The target is the bacterial Trp operon repressor.

Target sequence: MNIVEHQHEEIKDLCRAFLLLEKEDEVFNFLKDLCSPCELFALSERWQICKALNEGLSYREIHTKLGASLTTIGRVARFLKNEPYQGYTLLLKKINEKKKEPL

Starting nanobody, numbered sequentially along the chain: EVQVVESGGGLVQPGGSLRLSCAASGFSSGDFILRMGWYRQAPGNQHERVAIIKLNGNAEYPDSVKGRFTISRDNAKNTGYLQMNSLKSEDTAVYYCAAELILDPLYNYWGQGTQVTVSS

This is the structural model for those sequences.
Amino acid sequence: MNIVEHQHEEIKDLCRAFLLLEKEDEVFNFLKDLCSPCELFALSERWQICKALNEGLSYREIHTKLGASLTTIGRVARFLKNEPYQGYTLLLKKINEKKKEPL
Amino acid sequence: EVQVVESGGGLVQPGGSLRLSCAASGFSSGDFILRMGWYRQAPGNQHERVAIIKLNGNAEYPDSVKGRFTISRDNAKNTGYLQMNSLKSEDTAVYYCAAELILDPLYNYWGQGTQVTVSS
């Protein structure tokens, strides 16, 4: 399938680097160094959309509240629905598990 | 700083009604309320969730209050309401409002509570 294993291993190395971070400030500083402002905004936007979709907000409500394009909202929704990598679902589950009294 | 403030508690006879209010303010840029909820605690008991409402208006209630309590929200005012009807002595408790914001969903913002007393 993916025949460029060298690039895959480099991405895994980056993932392992994130695992060394222990505090919010460390993660934030690494992200600020690693990303352009536009890249960081796009990552944050997808995460906010993910949480809003999980709460049952419509695309229109999300567009109004977050200013995100319907195209971007649709992409996040497809990844939540189709779960090709389950990354969103995993993190949503971990957040839910850490809350003692979820609202 | 985000603040949540309850009001509307008081003394009422069994079978009576009360309406509680929950006002939220002090939001950071880009933040907003996803869920609002009401919890109650009577002396010697654990907190009990009595109502949750999502931004889209969907609400959930435990069996103990279902059909008697109604939660609503006015999103323009960042205010939630708990209409409590057919009150029973068992409903006597301190009622707390809670809000979950889209930023930092692990953290809930709680009010200081408002006393509701149901007695003859």

All structures and changes in binding described here come from a computational model that judges predicted interfaces, and none is measured.

The first candidate changes E to T at position 100, in the binder's CDR3. The glutamate forms a salt bridge with target K99 and rests against target L103, but also lies near the like charge of target E55. The mutation is computed to be unfavorable. The model cannot place this variant reliably, so its contacts are unknown. The bridge to the lysine may be worth more than relief from the nearby repulsion.

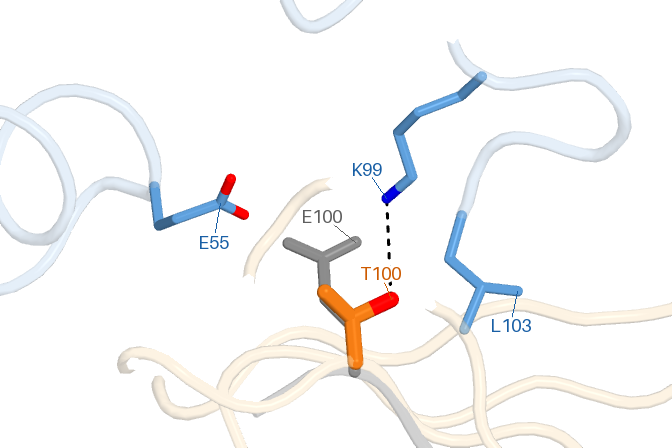
E to T at position 100 near target E55, K99 and L103, with the old side chain gray, the new one orange and target residues blue. Dashes in these pictures mark polar contacts in a single prediction; the discussion ignores those that don't recur across predictions.

In CDR2, the next candidate changes K to V at position 54, where the lysine only grazes target E55. Predicted binding is essentially unchanged, and the starting sequence remains the working design. Valine makes the same marginal contact, while binder L34 picks up target L57. Despite its complementary charge, the lysine seems to contribute little.

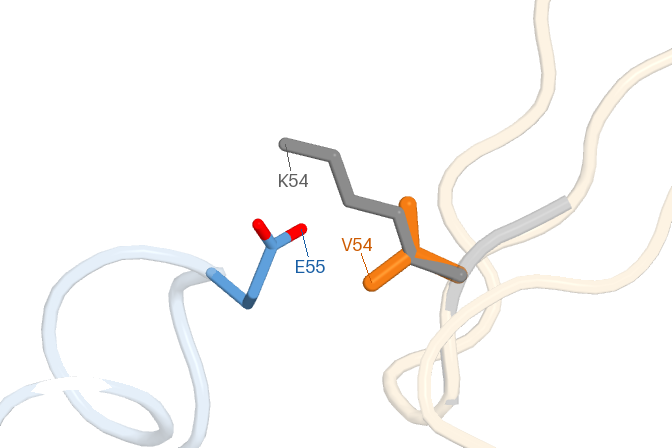
K to V at position 54, beside target E55.

The mutation L to Q at position 106 alters a CDR3 leucine that lies against target I95 and K98. The result is a large predicted loss, with no dependable binding geometry. Isoleucine and the hydrocarbon stem of lysine offer a nonpolar surface, which a polar amide probably covers poorly.

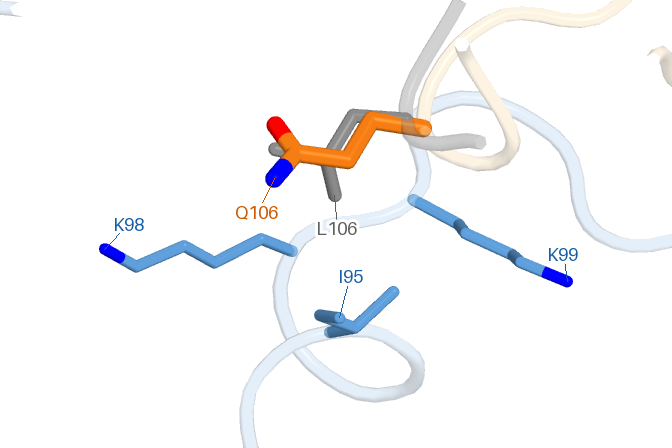
L to Q at position 106, with target I95, K98 and K99.

Another candidate combines F to W at position 32, in CDR1, with L to S at position 103, in CDR3. The phenylalanine sits against target K65 and L66, whereas the binder's leucine just brushes target Q48 and K51. The pair underperforms severely in silico and yields no trustworthy complex. A bulkier ring might crowd its site, or serine might alter the loop, but the effects cannot be separated.

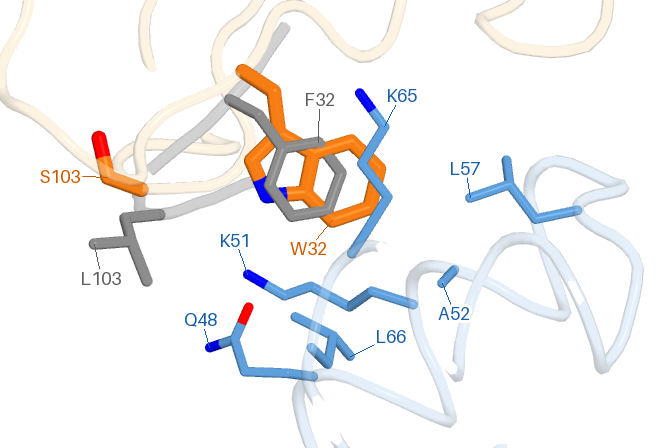
F to W at position 32 and L to S at position 103, among target Q48, K51, K65 and L66.

K to R at position 54 comes together with D to N at position 104. The lysine has only its glancing contact with target E55, and the CDR3 aspartate has no lasting partner on the target. This candidate brings a predicted gain, and both mutations enter the working design. Binder R54 now forms a salt bridge with target E55, while N104 stays unengaged and binder Y39 and E100 lose their packing against target L103. Arginine's longer reach and broad charged group are a plausible explanation, although removing the charge at position 104 may also contribute.

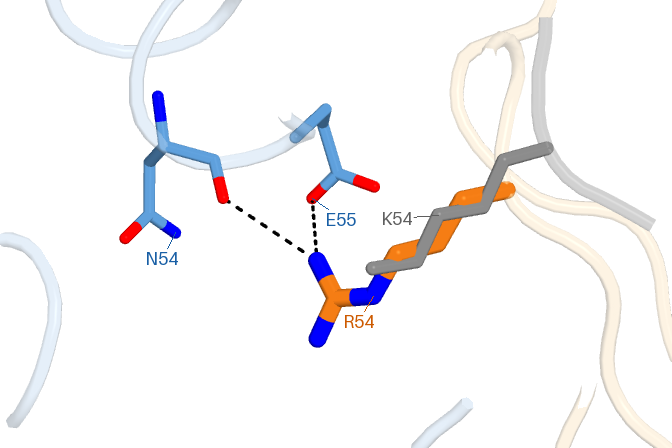
K to R at position 54, next to target N54 and E55.

The next mutation is P to L at position 105. This CDR3 proline contacts target I95, and its backbone forms a hydrogen bond with target K99. The leucine variant outperforms the working design in silico and takes its place. It preserves those interactions and also reaches target K51. The larger nonpolar side chain probably fills the space between the target's isoleucine and the stem of that lysine more fully.

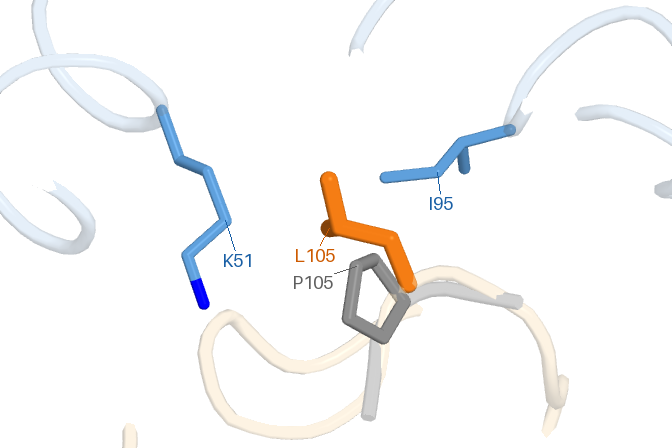
P to L at position 105, with target K51 and I95.

With L to E at position 106, an acid replaces the leucine that covers target I95 and K98. The change is expected to hurt greatly. Glutamate still meets I95, but loses K98 and forms no salt bridge with it. Hydrogen bonds from binder H47, R49 and N108 to the target's C-terminal tail disappear too, suggesting that a charge on this nonpolar patch unsettles the surrounding interface.

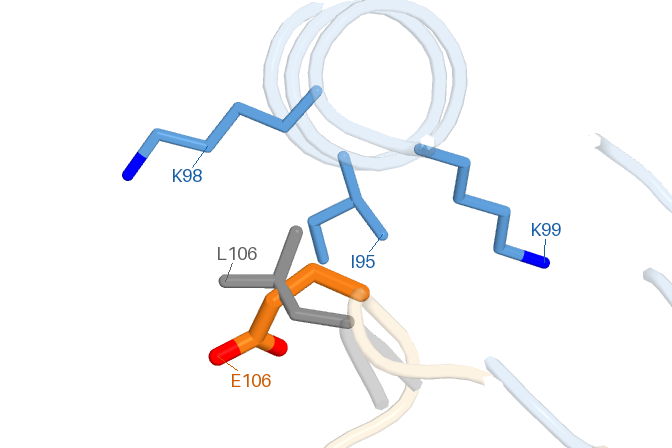
L to E at position 106, near target I95, K98 and K99.

R to M at position 35 is paired with L to E at position 105. The CDR1 arginine lies against target E55 and L103, forming a salt bridge with the former and a hydrogen bond to the backbone of the latter. The leucine covers target K51 and I95 and bonds to K99 through its backbone. The combination is computed to be highly unfavorable, and its placement is uncertain. Either removing a paired charge or putting a new charge on a nonpolar contact could be responsible.

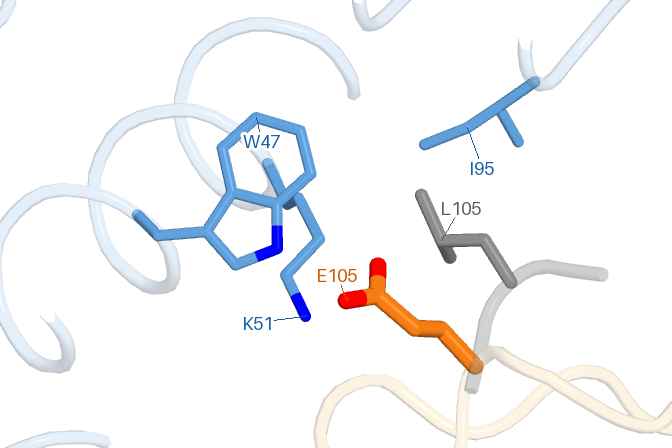
L to E at position 105, overlaid on the earlier design's pose, with target W47, K51 and I95.

The following candidate changes I to D at position 102. In the working design, this CDR3 isoleucine leans on target K51 and makes a backbone hydrogen bond to it. A large predicted loss follows, and the model settles on no reliable arrangement. A nearby lysine does not guarantee a salt bridge: the short aspartate may give up nonpolar contact without reaching the charged tip.

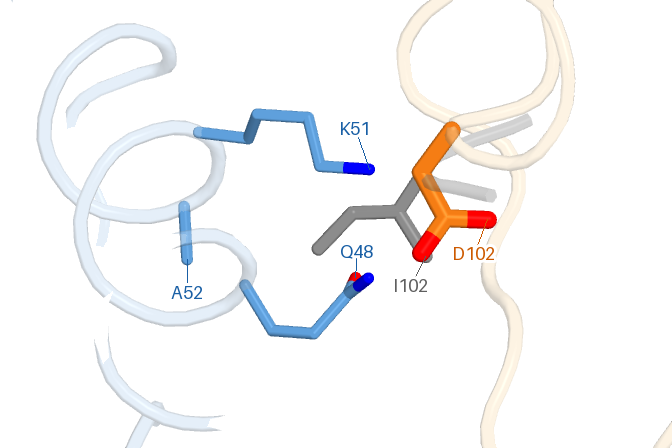
I to D at position 102, beside target Q48, K51 and A52.

R to M at position 35 appears again, now with E to D at position 100. The arginine holds target E55 and L103, and the glutamate pairs with target K99. This candidate underperforms by a wide margin in silico, leaving no credible structure to inspect. Methionine cannot form the arginine's salt bridge, and aspartate may be too short to keep the glutamate's, but neither is tested alone.

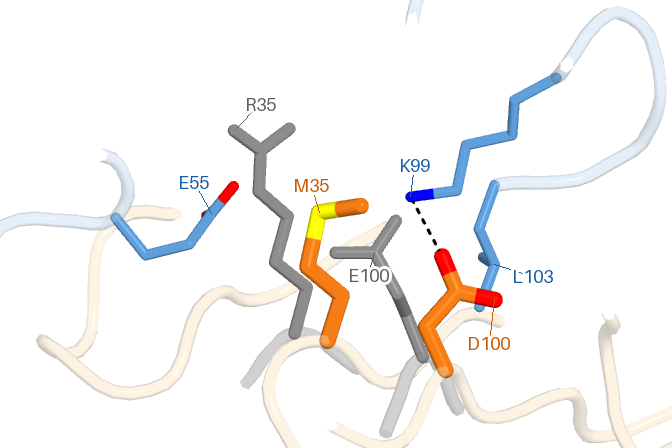
R to M at position 35 and E to D at position 100, with target E55, K99 and L103.

Within CDR3, L to P at position 105 is combined with N to D at position 108. The leucine covers target K51 and I95. The asparagine touches target L103 and forms hydrogen bonds with target K99 and the backbone of E101. Together the mutations are expected to hurt substantially. Proline gives up K51, and aspartate gains a salt bridge with K99 but loses the backbone bond. Binder H47 and W110 also release target E101. Reversing the earlier gain probably explains part of the loss, and aspartate's lack of a side-chain hydrogen bond donor may add to it.

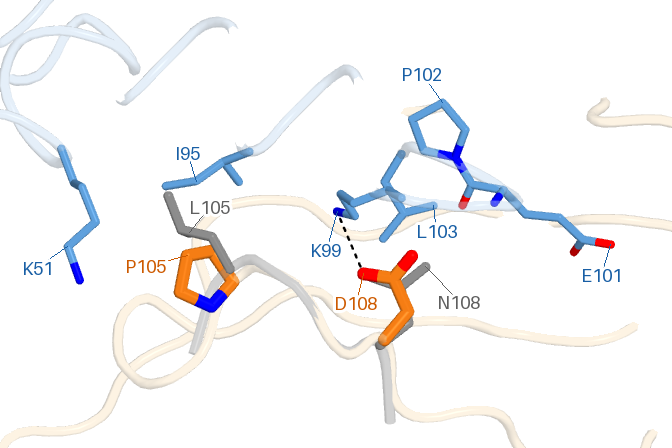
L to P at position 105 and N to D at position 108, with target K51, I95, K99 and E101 through L103.

The mutation R to N at position 54 replaces the arginine that lies along target E55 and pairs with its charge. It is computed to be unfavorable. Asparagine finds no persistent contact, and binder R35 loses its packing with target E55 and its bond to the target L103 backbone. New contacts from binder F32 to target L57 and binder I102 to target A52 apparently do not compensate. This supports a contribution from arginine to the earlier paired gain.

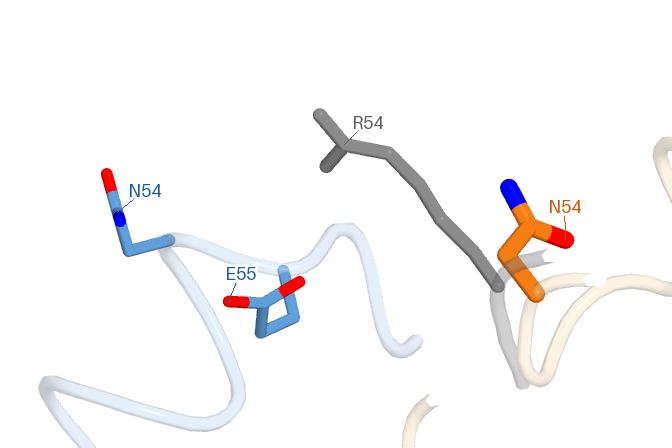
R to N at position 54, next to target N54 and E55.

F to Y at position 32 is accompanied by A to M at position 99. The phenylalanine rests on target K65 and L66, while the CDR3 alanine scarcely reaches target L103. The predicted loss is large. Tyrosine keeps K65 but loses L66, and methionine adds no firm contact. Binder E100 regains target L103, but binder R49 loses its bond to the target P102 backbone and R54 its packing against target E55. The added hydroxyl or the bulk at position 99 could be shifting the fit.

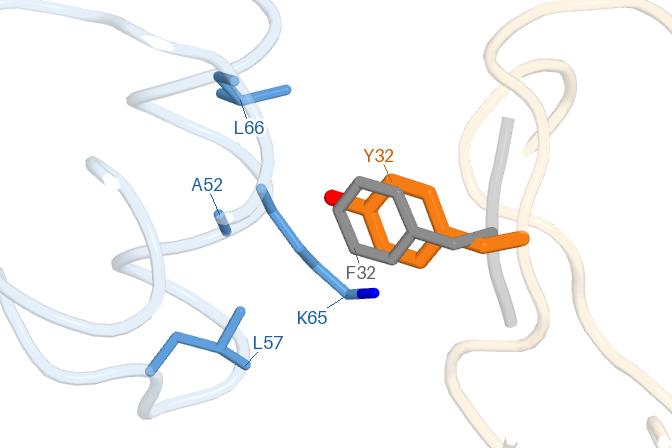
F to Y at position 32, among target A52, L57, K65 and L66.

The next candidate carries L to M at position 55 and L to D at position 106. The first leucine, in CDR2, contacts target L57, and the second covers target I95 and K98. The pair underperforms in silico. Methionine keeps L57 and adds target K65, while aspartate forms a salt bridge with K98 but leaves I95. Given the other results at position 106, lost nonpolar contact is the likelier cause, perhaps cushioned by the new bridge or by the methionine.

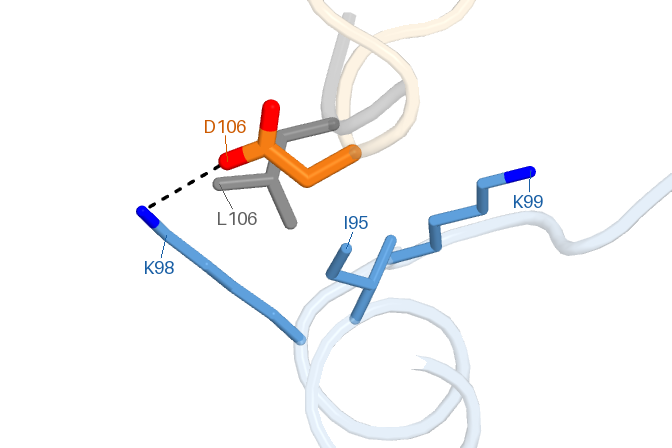
L to D at position 106, with target I95, K98 and K99.

R to E at position 35 and E to N at position 100 replace the binder residues that form salt bridges with target E55 and K99, respectively. The outcome is computed to be strongly unfavorable. Binder E35 still holds target L103 but no longer engages E55, and binder N100 touches target L103 and makes a hydrogen bond to K99 in place of the bridge. Binder R54 also loses its bridge to target E55, plausibly because the new acid disturbs that charged cluster. Contacts gained elsewhere do not make up the difference.

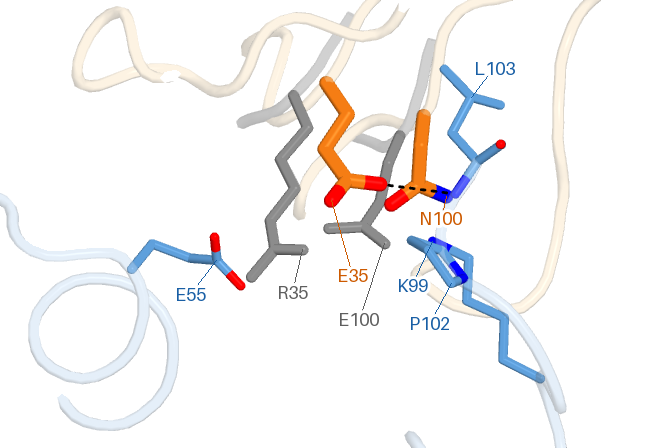
R to E at position 35 and E to N at position 100, with target E55, K99, P102 and L103.

Another candidate joins R to I at position 35 with N to M at position 108. Both original residues touch target L103 and bond to the backbone of the target's tail; the arginine also pairs with target E55, and the asparagine bonds to K99. These mutations bring a steep predicted loss. Isoleucine retains only packing against E55, and methionine merely skims target E101. The likely reason is that nonpolar side chains cannot replace the salt bridge and hydrogen bonds.

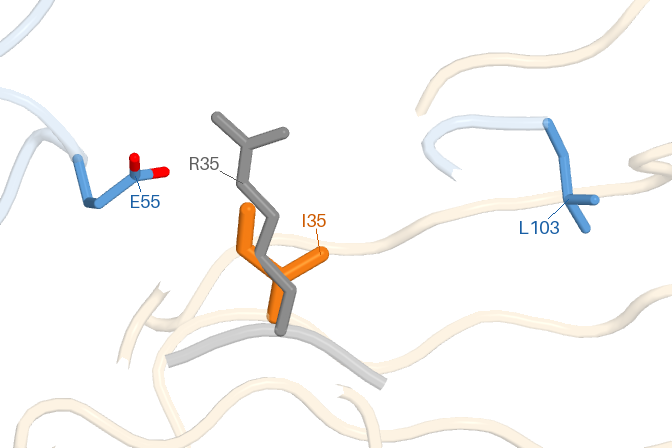
R to I at position 35, near target E55 and L103.

S to T at position 28 is tried with N to I at position 56. The CDR1 serine has no stable contact with the target, and the CDR2 asparagine sits at the fringe of target E55 and G56. This candidate is expected to help and becomes the working design. Isoleucine settles against target G56 and L57, and binder R54 adds a hydrogen bond to the target E55 backbone. Because threonine remains unengaged, the new nonpolar contact is the more probable source of the gain, though no variant isolates it.

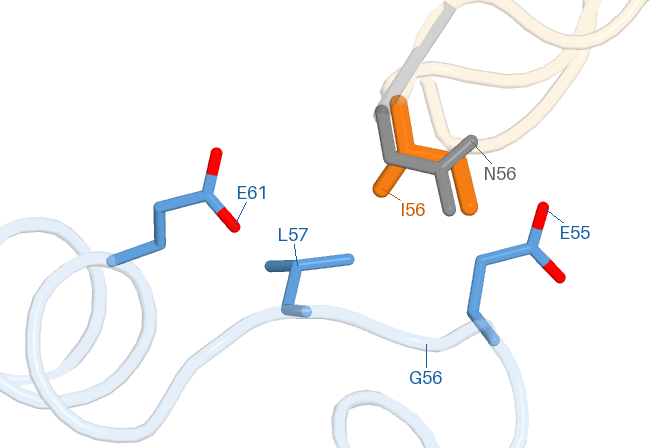
N to I at position 56, with target E55, G56, L57 and E61.

This working design is the best overall: EVQVVESGGGLVQPGGSLRLSCAASGFTSGDFILRMGWYRQAPGNQHERVAIIRLIGNAEYPDSVKGRFTISRDNAKNTGYLQMNSLKSEDTAVYYCAAELILNLLYNYWGQGTQVTVSS

It carries S to T at position 28, K to R at position 54, N to I at position 56, D to N at position 104 and P to L at position 105. It far outperforms the starting nanobody in silico, and its interface is predicted with confidence.

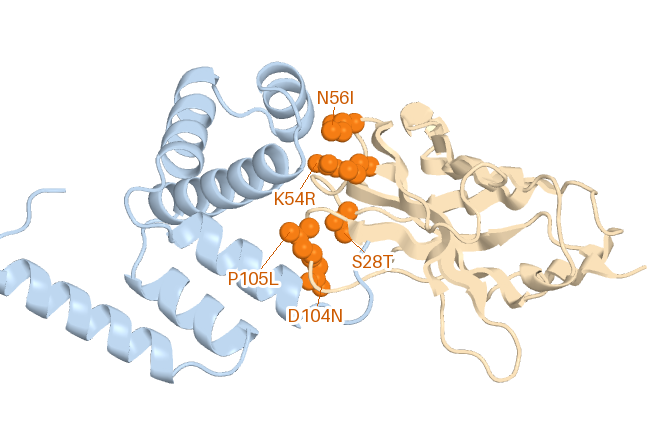
The whole final complex, with the target pale blue, the binder pale orange and the side chains that differ from the start as orange spheres.

Against this target, the predictions favor a binder that combines specific polar contacts with nonpolar packing. Target E55 is best met by arginines at binder positions 35 and 54. The target's tail, from K99 to L103, is held by the salt bridge from binder E100 and the hydrogen bonds of binder R35 and N108, with support from framework residues Y39, R49 and W110. On the helical surface formed by target K51, I95 and K98, the model prefers aliphatic side chains: isoleucine at binder position 102 and leucines at 105 and 106. Around target G56, L57, K65 and L66, it favors binder F32, L55 and I56, although the evidence there comes from paired mutations.

The predictions argue against acids at binder positions 102, 105 and 106, even with target lysines nearby, and against a polar amide at 106. Every candidate that replaces binder F32, R35, E100 or N108 also fares worse in the model, mostly in combination with another mutation. The predicted gains come from preserving these residues while giving loosely engaged neighbors a side chain that reaches the target and matches its local chemistry.